# A nanobody against ribosomal protein bS20

The target was small ribosomal subunit protein bS20 from Aliarcobacter butzleri.

Target sequence: MANHKSCEKRARQTVVKTERNRFYKTRIKNVTKSVLSAVELADKEKAVEAMKAANQYFHHCVSKGILKKGTASRKVSRLQLKVNAI

Starting nanobody, numbered sequentially along the chain: QVQLVESGGGLVQAGDSLRLSCAASGRTSIRDLDGWFRQALGKEREFVAVIGRIVGGTYYTDSVKGRFTISRDNAKNTVYLQMNSLKPEDTAVYYCARIYKITNVGSINVDDVDYWGQGTQVTVSS

Predicted starting complex, target first:
């Protein structure tokens, strides 16, 4: 007889982890889009503000294990270059 | 060249909603911006809203924030202005606009516009 209780516990934990990961991924996309929207419209003040928020959130995601340090550093660098080019 | 044709204007009561459409034809570029301006009787034409094509960033004049929403349907090459909670002060001819480049959206004005539509009248009665 298969181990039903172990399988059910694994399934419940997978759902919780998946929903948490979706929460962080959505916010990563939102802070990134805020920067890019400001850049697209040449809104310098909003771009600087949005870039600060994105940088803070990417570091938060590294501390939570959602992003690797190298990935977050590349995301920040690429966004900052776009902001500087305004 | 570019042709812009507005539709959806009309007479409505304060508090009503109305949706304007701007059908575009001709040349487009991903760097183009699309916008709406309006001109009330006896006043200068003023900026209302603008939307980009790359990520769809939007910007609104202060008097319409939270009430108006600009959007685009790329398949139809059409830009919309959803106007909610309309006020008598919103009465104007509304113009669709194509803008090739801006240097600061916070100072966007009529001199930035490269092509105009013919306009559609919106009248909001008390």
């Amino acid at each position: 007889m298969a181990n039903h209780k172990s399988c059910e516990k694994r399934a419940r934990q997978t759902v919780v982890k998946t929903e948490r990961n979706r929460f962080y991924k959505t916010r990563i996309k939102n802070v990134t889009k805020s920067v890019l929207s400001a850049v697209e419209l040449a809104d310098k003040e909003k771009a600087v503000e949005a870039m600060k928020a994105a940088n803070q959130y990417f570091h938060h995601c590294v501390s939570k294990g959602i992003l690797k340090k190298g990935t977050a550093s590349r995301k920040v660098s690429r966004l900052q270059l776009k902001v500087n080019a305004i | 060249q570019v042709q812009l044709v507005e539709s959806g204007g009309g007479l409505v009561q304060a508090g009503d909603s109305l949706r304007l459409s701007c059908a575009a034809s001709g040349r487009t570029s991903i760097r183009d911006l699309d916008g709406w301006f309006r001109q009330a009787l006896g006043k200068e034409r003023e900026f209302v809203a603008v939307i980009g094509r790359i990520v769809g960033g939007t910007y609104y004049t202060d008097s319409v924030k939270g009430r108006f929403t600009i959007s685009r349907d790329n398949a139809k090459n059409t830009v919309y202005l959803q106007m909610n909670s309309l006020k008598p002060e919103d009465t104007a001819v509304y113009y669709c606009a194509r803008i090739y480049k801006i240097t600061n959206v916070g100072s966007i004005n009529v001199d930035d516009v490269d092509y105009w539509g013919q306009g559609t009248q919106v009248t909001v009665s008390s």

All structures and effects described here were computed, and none was measured by experiment.

## CDR3 and target residues 41 to 45

The first step was G106R, and with this substitution the binder's engagement with the target was predicted to be enhanced. G106, in CDR3, had made no steady contact. The arginine lay against target D43 and E45 and formed salt bridges with both. A long, flexible side chain with a positive tip suits neighbouring carboxylates, and this pairing probably outweighed the accompanying loss of packing between binder I102 and target L41. The G106R design became the incumbent.

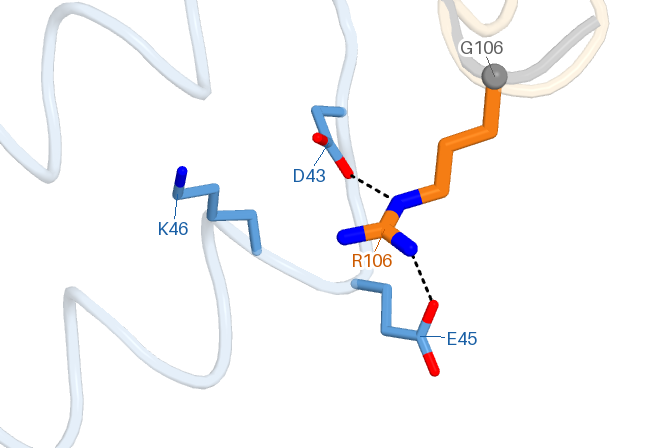
G106R beside target D43, E45 and K46, with the old side chain in gray, the new one in orange and target residues in blue. Only one of the repeated predictions is pictured each time, with dashes for its possible hydrogen bonds; the text goes by what most predictions agree on, which may be fewer bonds.

The V105F variant was predicted to bind far less avidly than the incumbent. Binder V105 had rested against target L41 and D43, with a hydrogen bond joining its backbone to that of L41. With phenylalanine, the binder could not be placed reliably on the target, so there were no new contacts to interpret. A plausible inference was that the ring was too bulky for a place where the main chains came so close. Valine was retained.

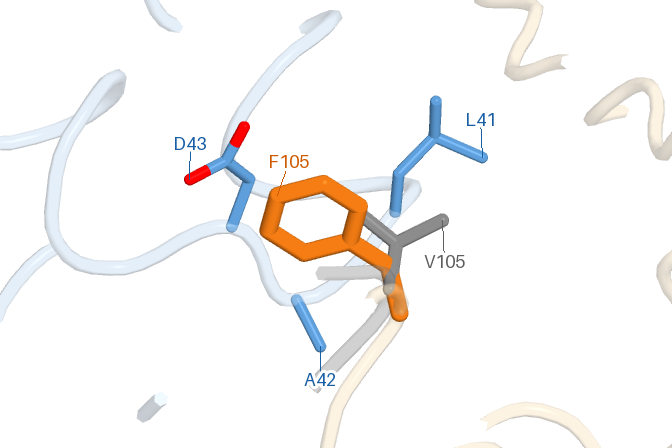
V105F with target L41, A42 and D43.

In terms of predicted binding, N104S was neither a gain nor a loss. Asparagine at this CDR3 position only grazed target L41 and A42, as did the smaller serine. Elsewhere, target L41 regained its contact with binder I102 and lost that with binder L33. Neither polar side chain appeared to contribute much, and the incumbent stood.

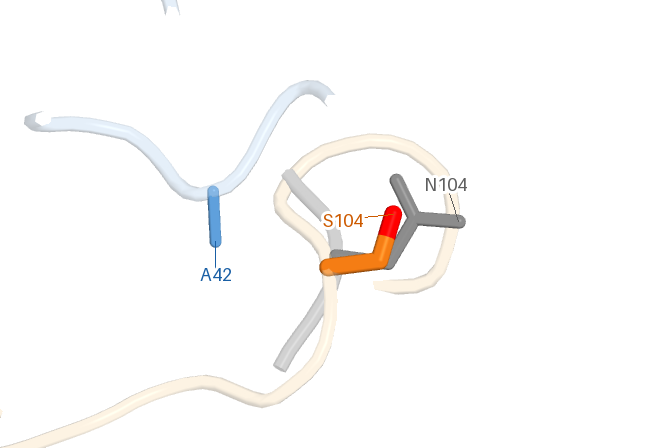
N104S near target A42.

## CDR2 and the surface around target L41

G57T was expected to make the binder stick less tightly. The CDR2 glycine had formed a hydrogen bond to target E40 through its backbone. Threonine kept that bond, added hydrogen bonds to target S37 and E40, and pressed against S37 and L41. Binder I54 also gained packing with target E40, and binder I102 with target L41.

In CDR3, however, R106 lost its packing against target E45 and came near the like charge of target K46. Making room for threonine may have shifted the binder, so that local gains were paid for at a more valuable site. The substitution was not kept.

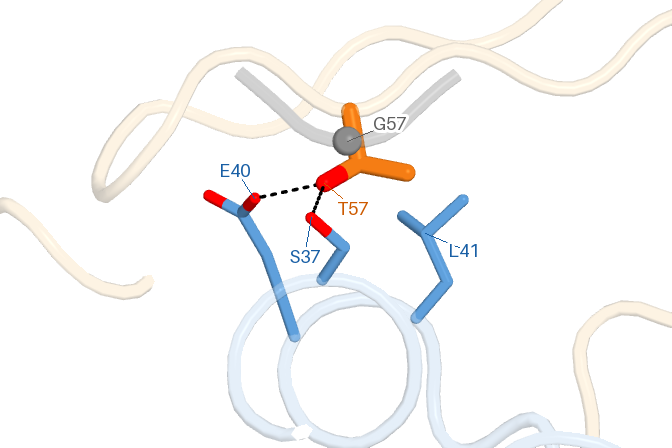
G57T with target S37, E40 and L41.

With Y59V, the binder's engagement was predicted to be severely impaired. Y59, in CDR2, had only brushed target L41 and D43, whereas valine settled against L41. Yet that leucine lost its packing with binder L33 and V105, along with its backbone hydrogen bond to V105. The tyrosine may therefore have supported the surrounding binder loops, a role that its light contact with the target would not reveal. Y59 stayed.

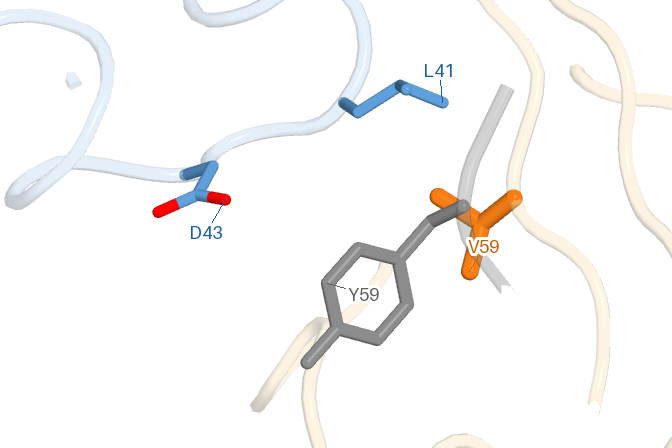
Y59V with target L41 and D43.

The T58M variant was expected to bind about as well as the incumbent. Threonine at this CDR2 position was at the margin of contact with target L41, and so was methionine. The longer, more hydrophobic side chain apparently found no additional target surface to cover, and it was not carried forward.

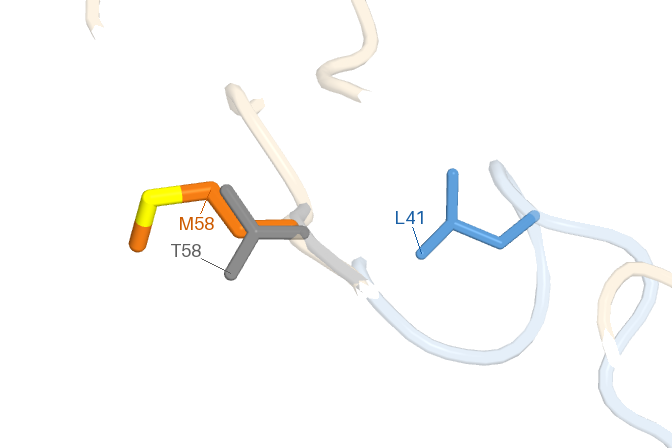
T58M near target L41.

## Nonpolar contacts in CDR3 and CDR2

For predicted binding, I102V counted as neither an advance nor a setback. In the incumbent, this CDR3 isoleucine made only glancing contact with target L41 and A42. Valine, also branched but a carbon smaller, did the same, which suggested that the extra carbon added little. The incumbent was unchanged.

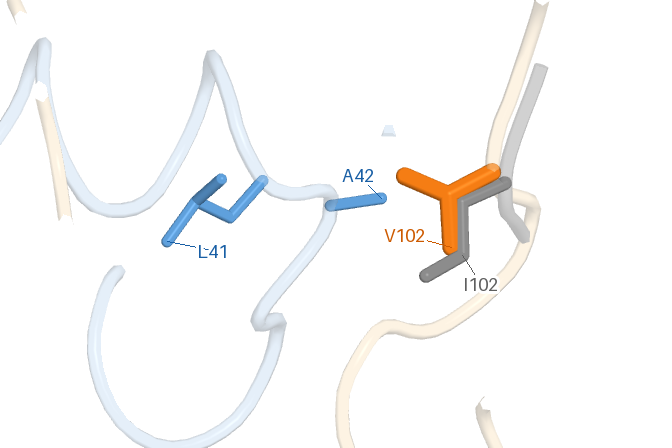
I102V with target L41 and A42.

Put simply, V55S left the modelled binder sticking much as before. V55, in CDR2, had lain against L36, S37 and E40 on a target helix, with its backbone hydrogen-bonded to E40. Serine kept that bond and the packing with L36 and S37, gave up the packing with E40, and added a backbone hydrogen bond to S37. Binder G57 lost its bond to target E40, while binder I102 gained contact with target L41. These exchanges seemed to cancel, and V55 remained.

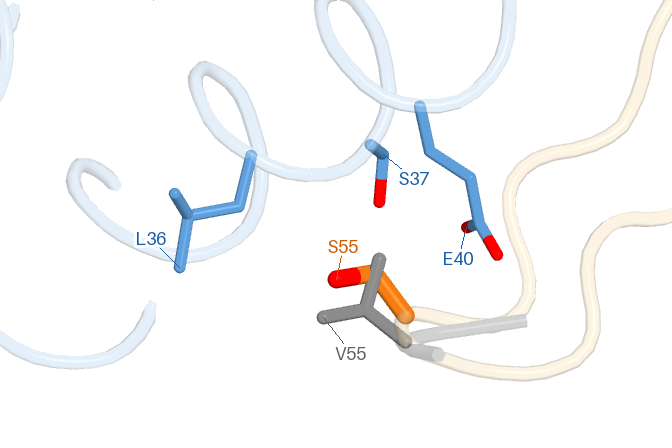
V55S with target L36, S37 and E40.

## CDR3 at the target loop containing A42 and D43

When the binder took on V105L, its engagement was predicted to be greatly impaired. Leucine still touched target L41 and D43, but the main-chain hydrogen bond to L41 disappeared, and the adjacent binder R106 no longer lay against target D43 and E45. Together with the phenylalanine result, this pointed to a size limit: a larger side chain probably held CDR3 away from the target, however similar its chemistry. The incumbent kept valine.

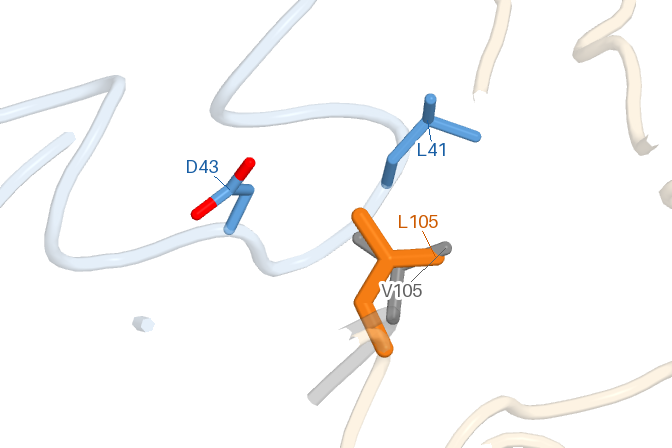
V105L with target L41 and D43.

The T103V variant was expected to bind about as avidly as the incumbent. The substitution exchanged a hydroxyl for a methyl group with little change of shape, and both residues merely skimmed target A42. Binder I102 gained packing with target L41, without an evident benefit. The hydroxyl seemed unimportant to recognition, and T103 was left in place.

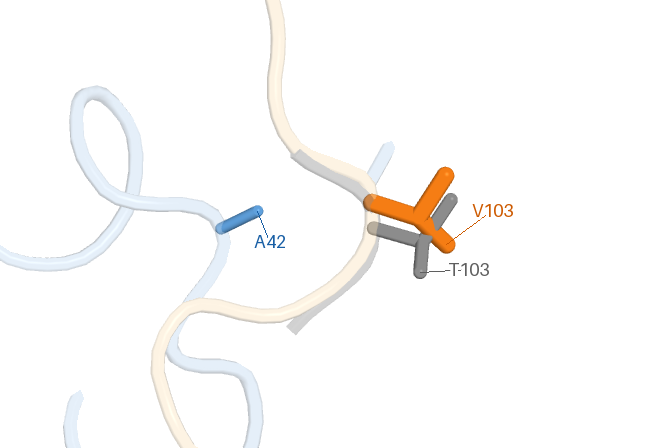
T103V near target A42.

In terms of predicted binding, R106I was a long step backward. Isoleucine could not supply the salt bridges that arginine had made with target D43 and E45, and no dependable arrangement of the complex emerged. The likely lesson was that this acidic patch called for charge and reach, which a branched hydrocarbon could not replace. Arginine was retained.

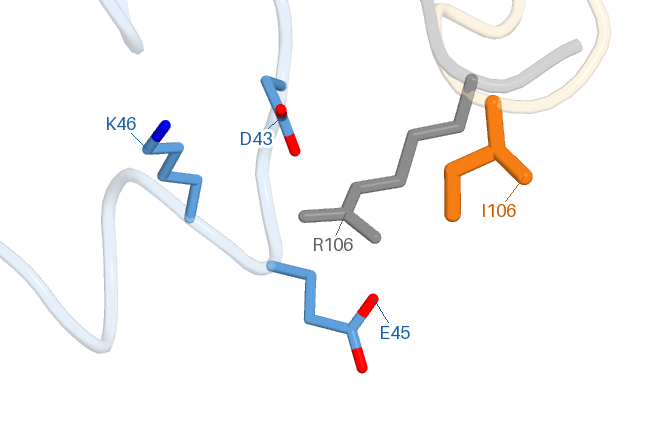
R106I laid onto the earlier design's pose, with target D43, E45 and K46.

V105S was predicted to make the binder stick less tightly, though the penalty was smaller than with leucine or phenylalanine. Serine preserved the main-chain hydrogen bond and the packing with target L41, and its hydroxyl added a bond to the L41 backbone. However, it lost valine's contact with target D43, and binder L33 parted from L41. A small polar residue apparently fitted but filled the space less well, and its extra hydrogen bond did not compensate. The incumbent stood.

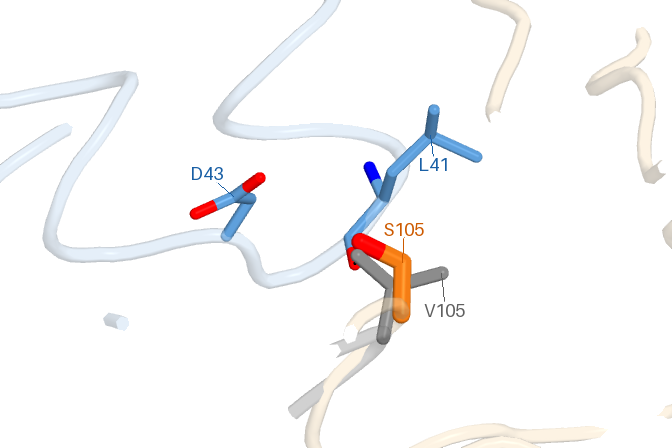
V105S with target L41 and D43.

## CDR1 and the start of CDR2

With I30K, engagement with the target was predicted to be preserved. Neither isoleucine nor lysine at this CDR1 position held a steady contact, and the only difference elsewhere was packing between binder I102 and target L41. The added positive charge had found no acidic partner, which probably explained its lack of effect. The substitution was not adopted.

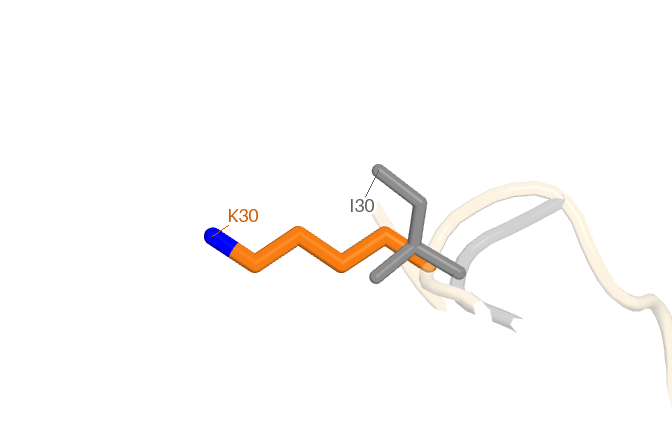
I30K, with no target residue close enough to be drawn.

The R53L variant was predicted to bind more avidly than the incumbent. R53, in CDR2, had been hydrogen-bonded to target E40 through its backbone, without forming a salt bridge, and leucine kept that bond. The gains lay elsewhere: I30 and R31 of CDR1 came to rest against target E40, and binder I102 against target L41. Leucine may have let the neighbouring loops settle closer to the helix, although its own contacts did not show how. The G106R+R53L design became the incumbent.

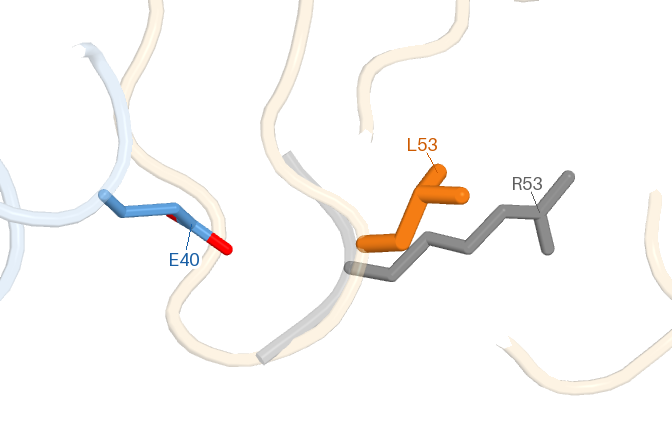
R53L with target E40.

## The acidic patch and the rim beside L41

For predicted binding, R106D was a major setback from the new incumbent. Aspartate put a negative charge close to target D43 and E45, where arginine had formed salt bridges. Binder I30 and R31 also lost contact with target E40, and binder I102 with target L41. Repulsion at the acidic patch probably disturbed the fit well beyond the substituted residue. R106 stayed.

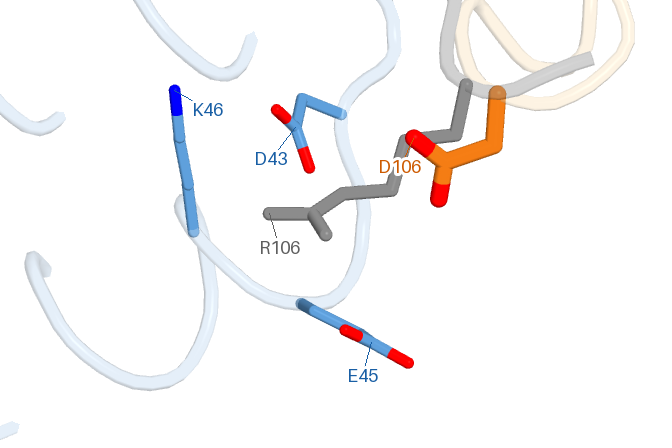
R106D with target D43, E45 and K46.

Put simply, T58N was expected to leave the binder sticking as before. Asparagine, like threonine, made only marginal contact with target L41, and the loss of packing between binder L33 and that leucine carried no clear cost. Since methionine had also been neutral, this CDR2 position appeared to tolerate both polar and nonpolar side chains. The incumbent was kept.

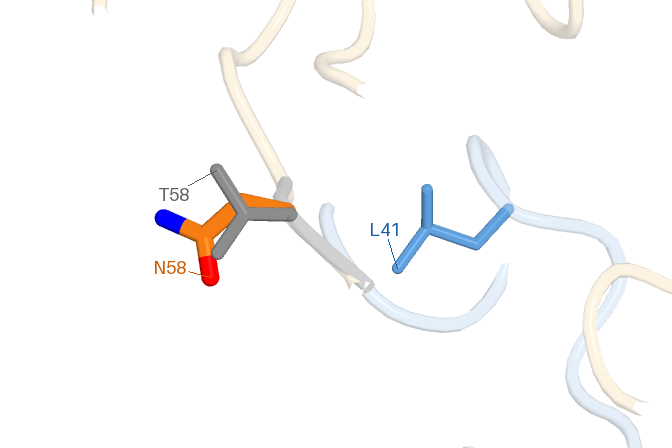
T58N near target L41.

## The interface as a whole

The best design was G106R+R53L. It was predicted to bind far better than the starting nanobody, although its interface was modelled with only moderate confidence.

Final sequence: QVQLVESGGGLVQAGDSLRLSCAASGRTSIRDLDGWFRQALGKEREFVAVIGLIVGGTYYTDSVKGRFTISRDNAKNTVYLQMNSLKPEDTAVYYCARIYKITNVRSINVDDVDYWGQGTQVTVSS

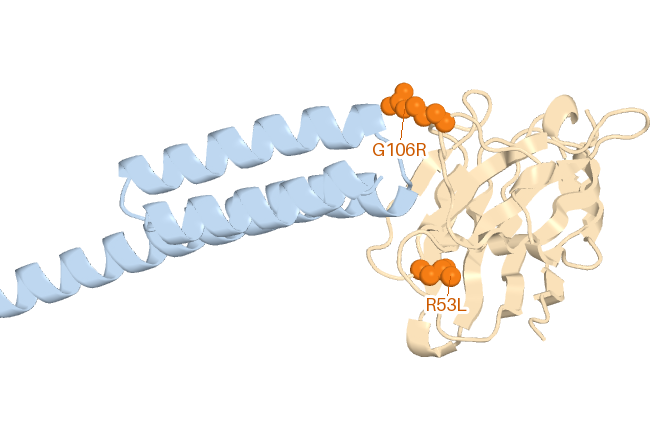
The whole final complex, with the target in pale blue, the binder in pale orange and the side chains that differ from the start as orange spheres.

The predictions favoured a binder that gripped the end of a target helix at E40 and L41 and reached the acidic residues just beyond. Target D43 and E45 were best served by a long, positively charged side chain at binder position 106, where arginine outperformed glycine and far outperformed isoleucine and aspartate. Position 105 called for a compact hydrophobic residue that allowed the backbone to bond with target L41. Valine suited it, serine was poorer, and leucine and phenylalanine were much poorer. Binder L33 and I102 completed the nonpolar surroundings of L41, though their contacts came and went in neutral steps.

Target E40 was held by the backbone of binder residues 53 to 57, with packing from I30, R31 and V55. In CDR2 the predictions favoured leucine over arginine at 53, glycine over threonine at 57, and tyrosine over valine at 59, probably for their effects on how the loops sat. Binder positions 30, 55, 58, 102, 103 and 104 accepted the substitutions tried without benefit. The changes to avoid were extra bulk or a small polar residue at 105, loss or reversal of the charge at 106, and CDR2 substitutions that gained local contacts while loosening V105 or R106.